Scientist: An exposed tryptophan next to a Cys-Gly-Pro-Cys motif marks this site on our target, a TlpA family protein disulfide reductase from Brevibacillus.

The target sequence is: MKKLLLAVLVLAGSGIAVWEKPQPSAPVVADVQKPEVGFVAPHFTLTGLDNQTYKVEGKRDKPLLLNFWASWCGPCRMEAPDLQKIYEKYGGQIDMYGVNVTSSDSPEAAQAFVQSYKLTFPIPMDVSGSVANRYLVQAFPTTYLIDAQGIVRKKIIGMIDAKTLELELRQLQKEEK

The starting minibinder, 63 residues long, is: MLTKEQKFEILKQIYNNYKPYSGKNILPFAFRKDGKFKDYSIDLSKFKDAEEFFDYFYKKYLQ

In silico complex, binder last:
Amino acid sequence: MKKLLLAVLVLAGSGIAVWEKPQPSAPVVADVQKPEVGFVAPHFTLTGLDNQTYKVEGKRDKPLLLNFWASWCGPCRMEAPDLQKIYEKYGGQIDMYGVNVTSSDSPEAAQAFVQSYKLTFPIPMDVSGSVANRYLVQAFPTTYLIDAQGIVRKKIIGMIDAKTLELELRQLQKEEK
Amino acid sequence: MLTKEQKFEILKQIYNNYKPYSGKNILPFAFRKDGKFKDYSIDLSKFKDAEEFFDYFYKKYLQ
């Protein structure tokens, strides 16, 4: 059952308030959790490599970047320095979770990867793979940008460099104002 | 299960987001097949666009 419907909240039946006005600076929030632009980012709670708890549960203080990866993934290695550079520059303005798809990896390999690339952002561990499945992750790396309202604003499939990611983050921050 | 069109859109994004380095035209990515992720490195030099890349990859690896 697709949410196909709902690019737009078109239950016209009632509607009224319709129309013409200023376009919202954010898309209409759907109640449905889907890993698609315009929907509420699927909720989860994971334990990180640091034994801390990390959550996605709707509204948050800062936008969130989720990156799904595995330690054996070549392009994930190539991208890691750029992710770290972005986190060092924007970590006060965004949250960043490097979600290790541990069901396709191991905690030990994930830890070694993090140490080798000196990553300092949170690394939640998706031990069962259920979060990757809920996010419909089909390729590594895959990155989601989620705004402070908990809405998916961008899905980026494949490697992304620091310059391109910075442009996306600046656009995300501008749209929130 | 993803449709062929859904797989095309994913692989098209991977193709379009790639920026060659060191003059090499090798596209690296991990992709899920039969429930498992596998790492791929595909030489793009013989493809003119994302559709040719997809047709090659789909026929060789996903069928």

How do they meet?

Colleague: The structures and the changes in binding all come from computation, with none measured. Binder strand 1 pairs with a target loop through backbone hydrogen bonds, Ala30 to Phe140 and Arg32 to Gln138. On binder strand 2, Phe37 lies against that loop and the target's Trp72, while binder helix 1 covers the target's Ile157. Throughout, replacements are in the binder, and residues numbered 70 or higher are the target's. Each mutant is compared with the reference, the best design so far.

Scientist: Could F31S with R32L boost binding to the target?

Colleague: No, binding is predicted to fall sharply. On strand 1, Ser31 gives up Phe31's light contact with the target loop. Leu32 still rests on Gln138 but lacks the arginine's hydrogen bonds to Asn133 and the Gln138 backbone. The binder shifts, with Pro28 replacing Ala30 as Phe140's backbone partner, so disturbed strand pairing is a plausible cause.

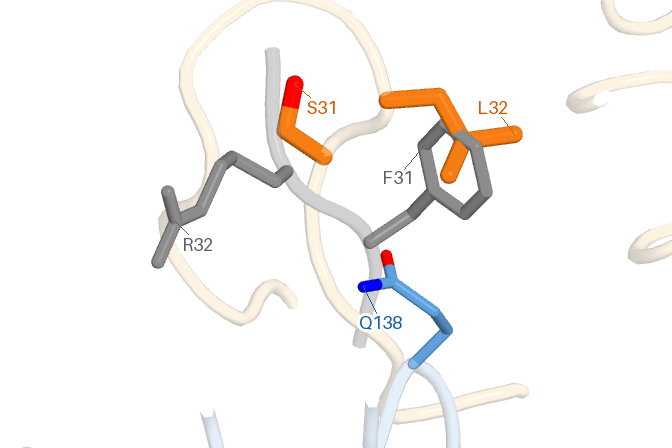
R32L and F31S near target Gln138, with the old binder laid onto the new pose, old side chains gray, new ones orange and target residues blue. Only one of the repeated predictions is pictured each time, with dashes for its possible hydrogen bonds; the text goes by what most predictions agree on, which may be fewer bonds.

Scientist: What is the expected affinity change for the L2N, I10K mutant?

Colleague: A large predicted decrease. In the reference, Leu2 in the opening loop touches Gln138, and Ile10 on helix 1 lies against Gln138 and Ile157. The mutant cannot be placed reliably, so its contacts are unknown. Polar side chains may be poor substitutes for this hydrophobic cover.

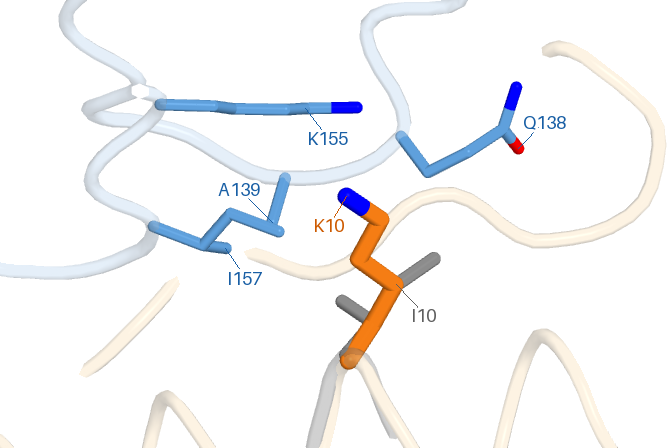
I10K, laid onto the earlier design's pose, with target Gln138, Ala139, Lys155 and Ile157.

Scientist: True or false: N17F with F37V strengthens binding.

Colleague: False; modelled binding gets much weaker, and no trustworthy arrangement emerges. Phenylalanine cannot make the side-chain hydrogen bond that Asn17 on helix 1 offers the Ile157 backbone. Valine is probably too short to span Trp72 and the loop from Val137 to Phe140 as Phe37 does. Either loss could be responsible.

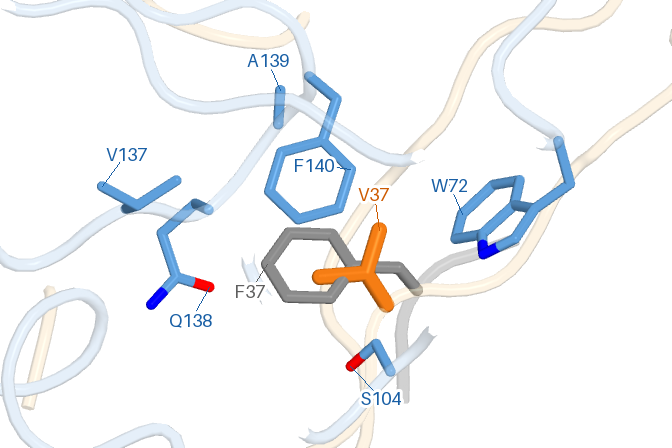
F37V with target Trp72, Ser104 and Val137 through Phe140.

Scientist: Could F31Y with R32K tighten the interaction?

Colleague: Yes, it is predicted to, and this mutant becomes the reference. Tyr31 settles against Gln138, which Phe31 only grazes, while Lys32 keeps the positive charge and the bonds to Asn133 and the Gln138 backbone. The binder also shifts, moving Asn17's hydrogen bond from the Ile157 backbone to that of Met159. Closer packing with the strand still paired may help, though neither replacement is isolated.

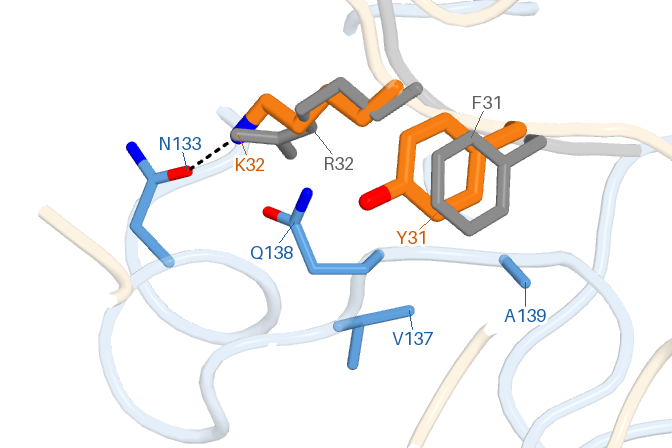
R32K and F31Y with target Asn133, Val137, Gln138 and Ala139.

Scientist: What affinity change is expected from K7N with N16D?

Colleague: A computed increase, so both helix 1 replacements carry forward. Neither original residue has a lasting target contact; Asn7 only brushes Gln138, and Asp16 stays clear. Elsewhere, Ile14 regains Ile157, Pro28 regains Pro75, and Asn17 returns from Met159 to the Ile157 backbone. The benefit may be indirect, through how the helix sits.

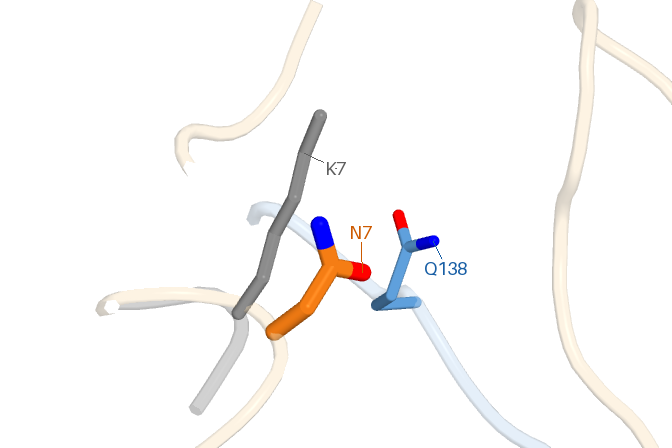
K7N with target Gln138.

Scientist: True or false: combining Y18E, A30G and K32Y improves binding.

Colleague: False; predicted binding is far weaker. Gly30 keeps the backbone bond to Phe140 but has no methyl group to fit against Trp72 and Phe140, and Tyr32 loses the Asn133 bond. On helix 1, Glu18 reaches Pro75 and Met159 where Tyr18 has no stable contact, but that apparently cannot offset the losses along the strand.

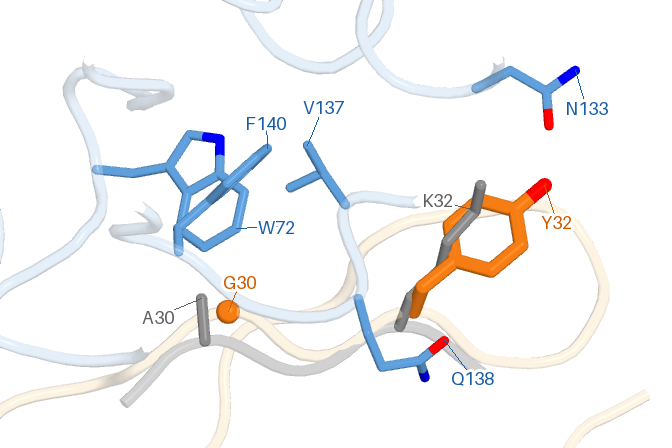
A30G and K32Y with target Trp72, Asn133, Val137, Gln138 and Phe140.

Scientist: Could A30L with F37T raise affinity?

Colleague: No, a steep drop is expected. Leu30 adds contact with Cys73 but loses the backbone bond to Phe140, perhaps because its bulk holds the strand away. Thr37 merely skims Trp72, giving up the phenyl ring's broad coverage, and nearby Asp39 lets go of Trp72 and Gly74.

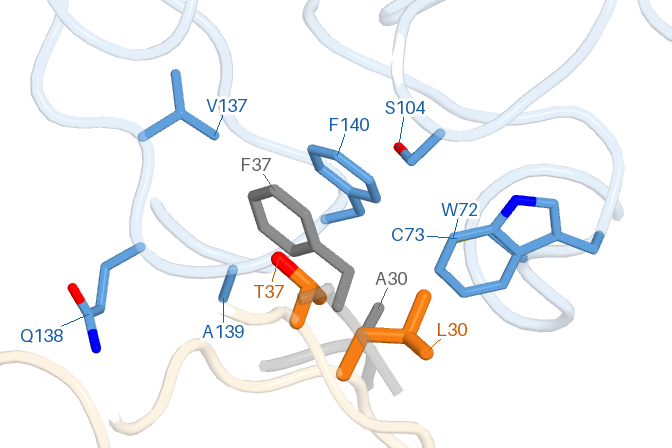
A30L and F37T with target Trp72, Cys73, Ser104 and Val137 through Phe140.

Scientist: What should happen to affinity with I10V and K38E?

Colleague: Nothing to speak of is predicted, so the reference stays. Val10 is smaller than isoleucine but still hydrophobic, and still covers Gln138 and Ile157. Position 38 on strand 2 hardly meets Trp72 with either charge, which may be why the reversal is tolerated.

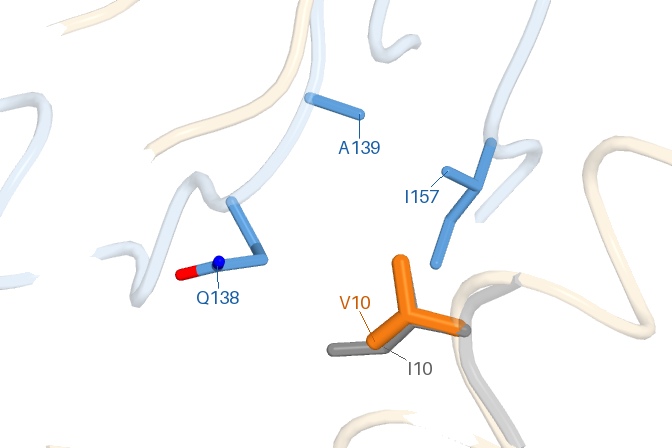
I10V with target Gln138, Ala139 and Ile157.

Scientist: True or false: the Y21V, F29H, F37R mutant binds more tightly.

Colleague: False; computed binding is much weaker, with no dependable placement on the target. In the reference, the loop residue Tyr21 lies on Met78 and Met159, Phe29 grazes Pro75 and Phe140, and Phe37 fills a largely nonpolar patch. A charged arginine probably suits that patch poorly, although the other replacements may also hurt.

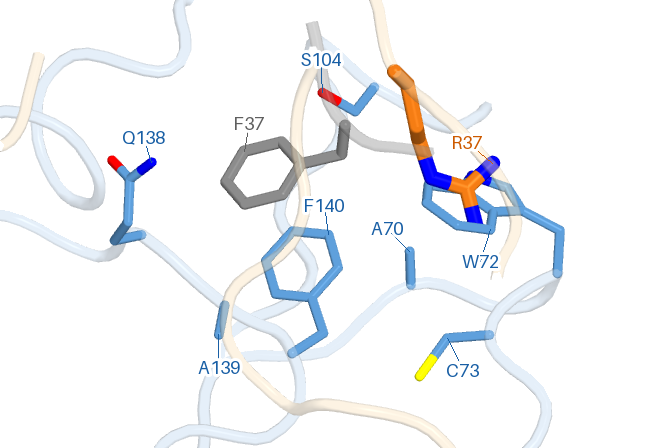
F37R, laid onto the earlier design's pose, with target Ala70, Trp72, Cys73, Ser104 and Gln138 through Phe140.

Scientist: Could I10L, F37W and D39L together boost binding?

Colleague: No, they are predicted to reduce it. Leu10 and Trp37 keep their predecessors' partners. Leu39 on strand 2 stays on Trp72 but loses Cys73 and the aspartate's hydrogen bond to the Gly74 backbone, and Lys32 parts from Asn133. The missing polar contacts or the larger ring could account for this.

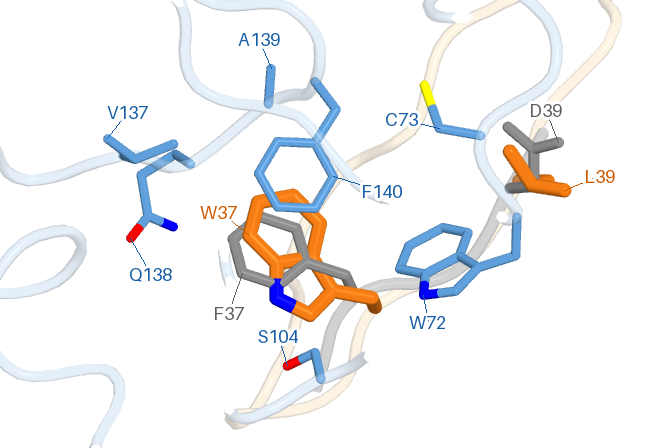
F37W and D39L with target Trp72, Cys73, Ser104 and Val137 through Phe140.

Scientist: What is the expected affinity change for D39E, F47I and D55E?

Colleague: An increase in the prediction, making this the new reference. The longer Glu39 no longer touches Cys73, but keeps Trp72 and a carboxylate to accept Gly74's backbone hydrogen bond. Position 47 in a loop and position 55 on helix 2 have no persistent target contact before or after. The contacts do not explain the gain.

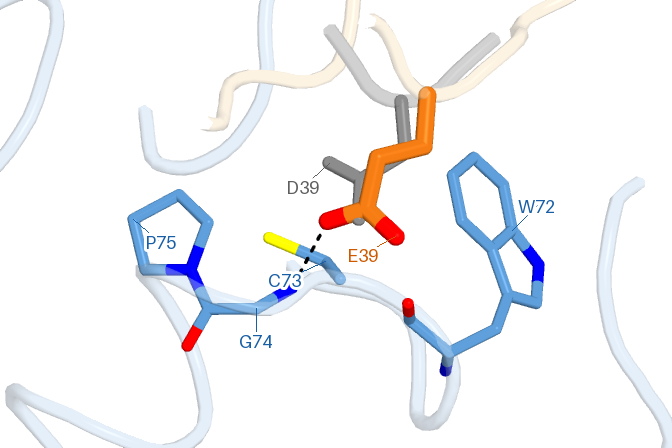
D39E with target Trp72, Cys73, Gly74 and Pro75.

Scientist: True or false: L2R with F37Q strengthens the interaction.

Colleague: False; it weakens greatly in the model. Arg2 adds a hydrogen bond to Gln138, and Gln37 bonds to that residue's backbone while still touching Trp72 and Phe140. However, the ring's packing on Val137 through Ala139 disappears, as does a backbone bond from Lys32 to Gln138. New hydrogen bonds seem a poor exchange for that nonpolar coverage.

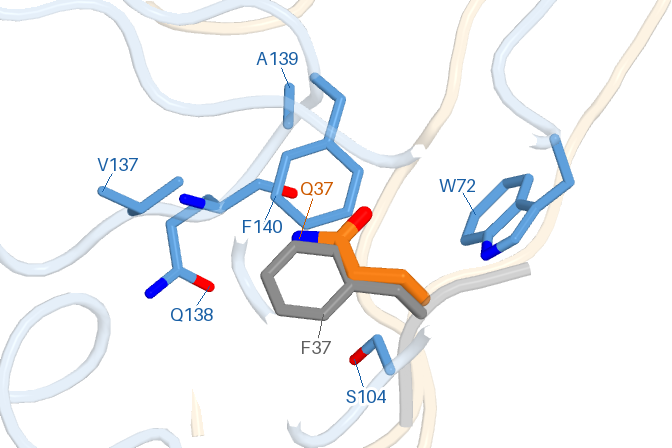
F37Q with target Trp72, Ser104 and Val137 through Phe140.

Scientist: Could F37Y with E39V improve affinity?

Colleague: No, predicted affinity falls. Tyr37 keeps Trp72, Val137 and Phe140 and bonds to the Val137 backbone, but leaves Gln138 and Ala139, perhaps repositioned by its hydroxyl. Val39 touches Trp72 but has no side-chain acceptor for Gly74. Both could contribute.

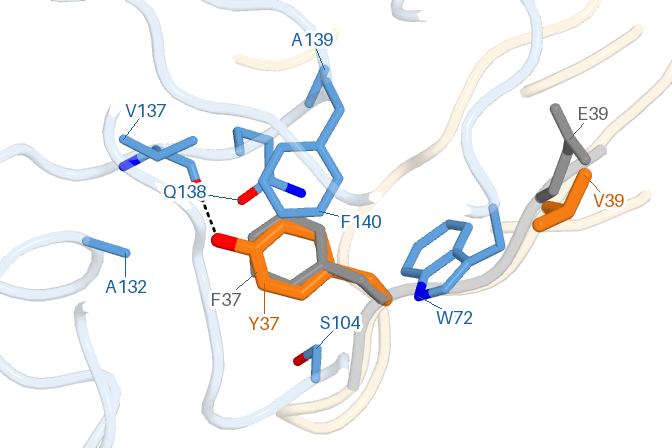
F37Y and E39V with target Trp72, Ser104, Ala132 and Val137 through Phe140.

Scientist: What change should we expect from P20K with Y31F?

Colleague: Essentially none in computed affinity, so neither is kept. Unlike proline, Lys20 in the binder loop bonds to Thr164, and its neighbour Tyr21 gains bonds to Asp82 and the Met78 backbone, without evident benefit. Phe31 rests on Gln138 as tyrosine does, suggesting that the hydroxyl is dispensable here.

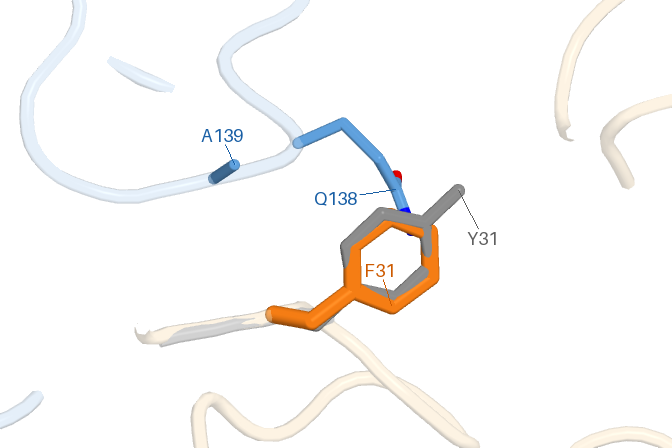
Y31F with target Gln138 and Ala139.

Scientist: True or false: Y31T with E39S makes binding stronger.

Colleague: False; a large loss is predicted. Thr31 trades ring packing on Gln138 for a hydrogen bond to its backbone, and Lys32 loses a backbone bond there. Ser39 retains Trp72 but not the Gly74 bond. The smaller side chains may loosen the strands' hold, though this pair cannot tell us which matters more.

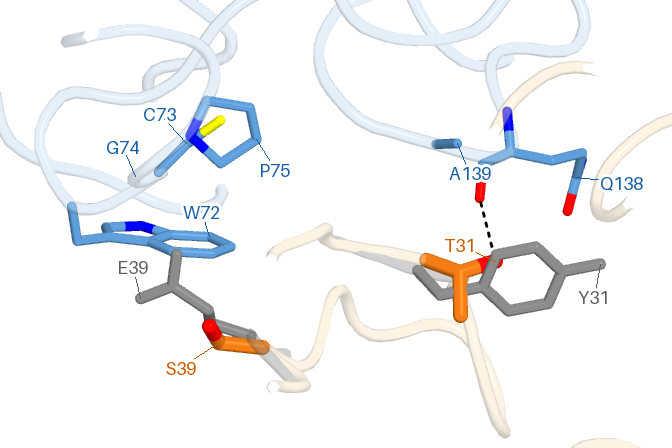
E39S and Y31T with target Trp72 through Pro75, Gln138 and Ala139.

Scientist: Could Y31L with F37A enhance binding?

Colleague: No, modelled binding drops markedly. Leu31 contacts Ala139 instead of Gln138, and Ala37 keeps only Trp72 and Phe140. Lys32 again loses a backbone bond to Gln138, while Glu39 moves from Trp72 to Cys73. Removing both rings probably leaves the target loop poorly covered.

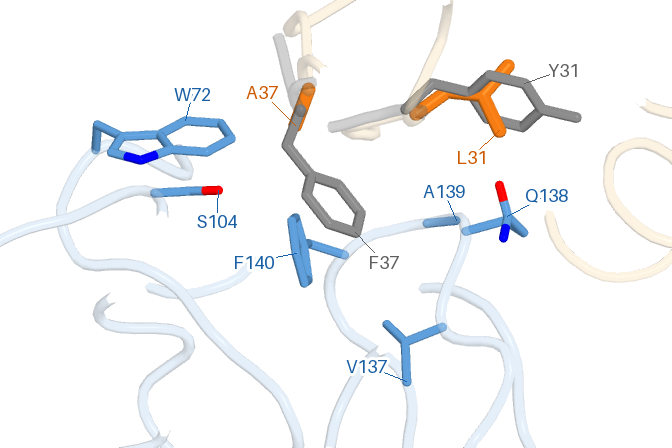
F37A and Y31L with target Trp72, Ser104 and Val137 through Phe140.

Scientist: How is affinity expected to respond to I14L, A30E and K32Q?

Colleague: With a large predicted decrease. Leu14 on helix 1 keeps Ile157 and adds Ala139. Glu30 preserves the Phe140 backbone bond and reaches Cys73, but puts a charge against Trp72 and Phe140, which is probably costly. Gln32 exchanges the Asn133 bond for one to the Val137 backbone, and Glu39 loses Gly74.

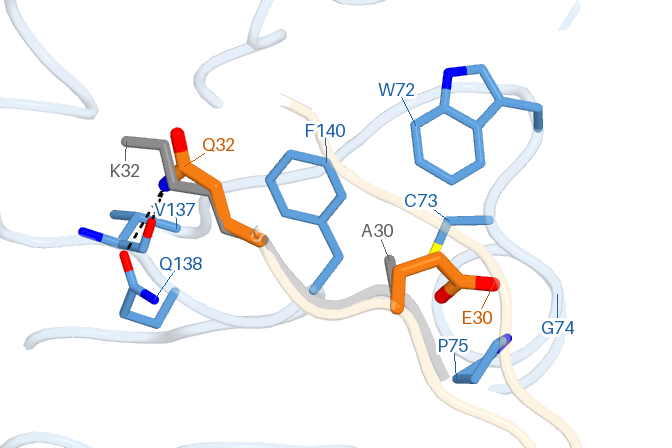
A30E and K32Q with target Trp72 through Pro75, Val137, Gln138 and Phe140.

Scientist: True or false: Y31H with K38W tightens binding.

Colleague: False; binding is predicted to weaken. His31 only brushes Gln138 and Ala139, and Lys32 loses a backbone bond to Gln138. Trp38, despite its size, engages Trp72 no more than lysine does. Histidine's smaller, more polar ring may support the strand less well than tyrosine's.

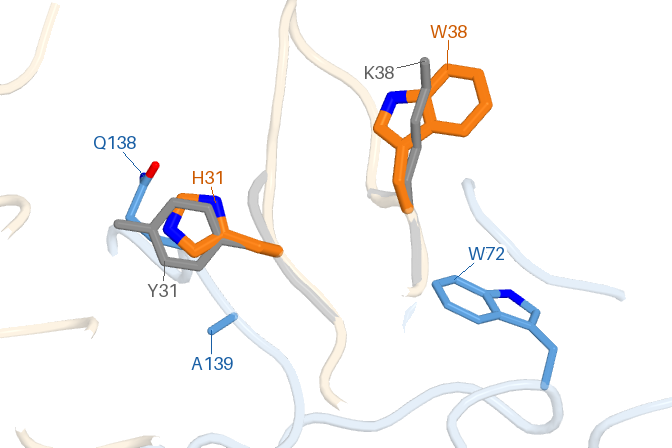
Y31H and K38W, with the old binder laid onto the new pose, near target Trp72, Gln138 and Ala139.

Scientist: Could Y18W, F29M and E39S increase affinity?

Colleague: No, computed affinity stays about level, and the reference stands. Tyr18 now lies on Met159, and the larger Trp18 adds Met78. Met29, like Phe29, is marginal to the interface. Ser39 keeps Trp72 and loses the Gly74 bond, so either that bond is expendable or new packing compensates. This hints that Y31T is the costlier partner in the earlier pairing with E39S.

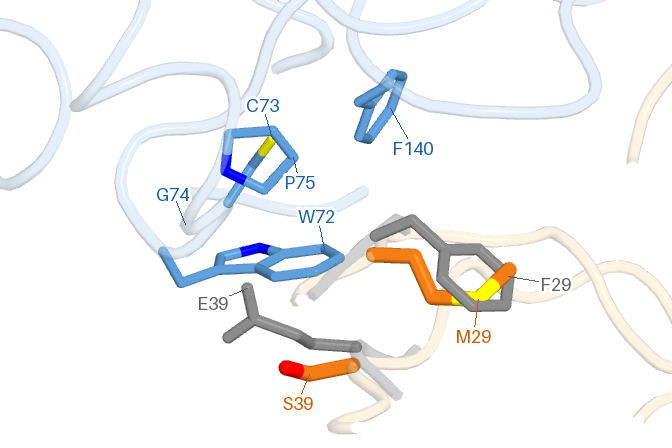
E39S and F29M with target Trp72 through Pro75 and Phe140.

Scientist: Which design is best overall?

Colleague: The one carrying K7N, N16D, F31Y, R32K, D39E, F47I and D55E. It is predicted to bind far better than the start, and its interface is modelled with confidence.

Its sequence is: MLTKEQNFEILKQIYDNYKPYSGKNILPFAYKKDGKFKEYSIDLSKIKDAEEFFEYFYKKYLQ

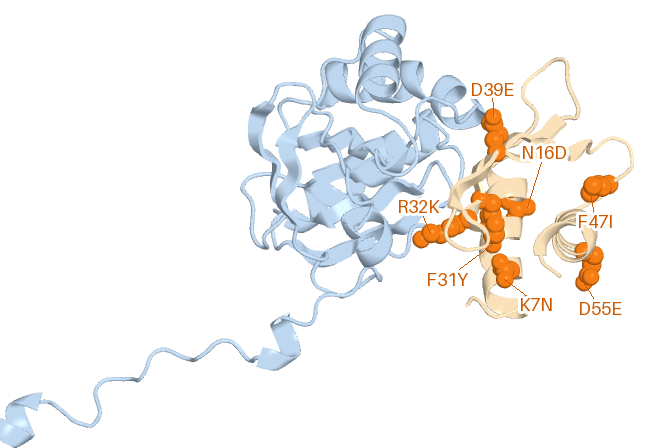
The whole final complex, with the target pale blue, the binder pale orange and side chains that differ from the start as orange spheres.

Scientist: So what does this target want from a binder?

Colleague: Every mutant combines replacements, so the preferences at single positions are inferences. The predictions favor a binder strand paired with the target backbone at Gln138 and Phe140. Along it, they favor a small alanine at 30 against Trp72 and Phe140, tyrosine or phenylalanine at 31 on Gln138, and a long basic side chain at 32, such as lysine, reaching Asn133. On the next strand, they favor phenylalanine at 37, bridging Trp72 and the target loop. An acidic residue at 39 bonds to Gly74, although serine is tolerated in one combination.

Around that core, the best design sets aliphatic side chains at binder positions 10 and 14 against Ile157, bonds Asn17 to its backbone, and covers the target's methionines with rings at 18 and 21. The predictions disfavor mutants with glycine, bulk or charge at 30, with anything tested other than tyrosine or phenylalanine at 31, or without the basic residue at 32. Every mutant that replaces Phe37 fares worse, less severely when an aromatic ring remains, so avoid trading that packing for extra hydrogen bonds.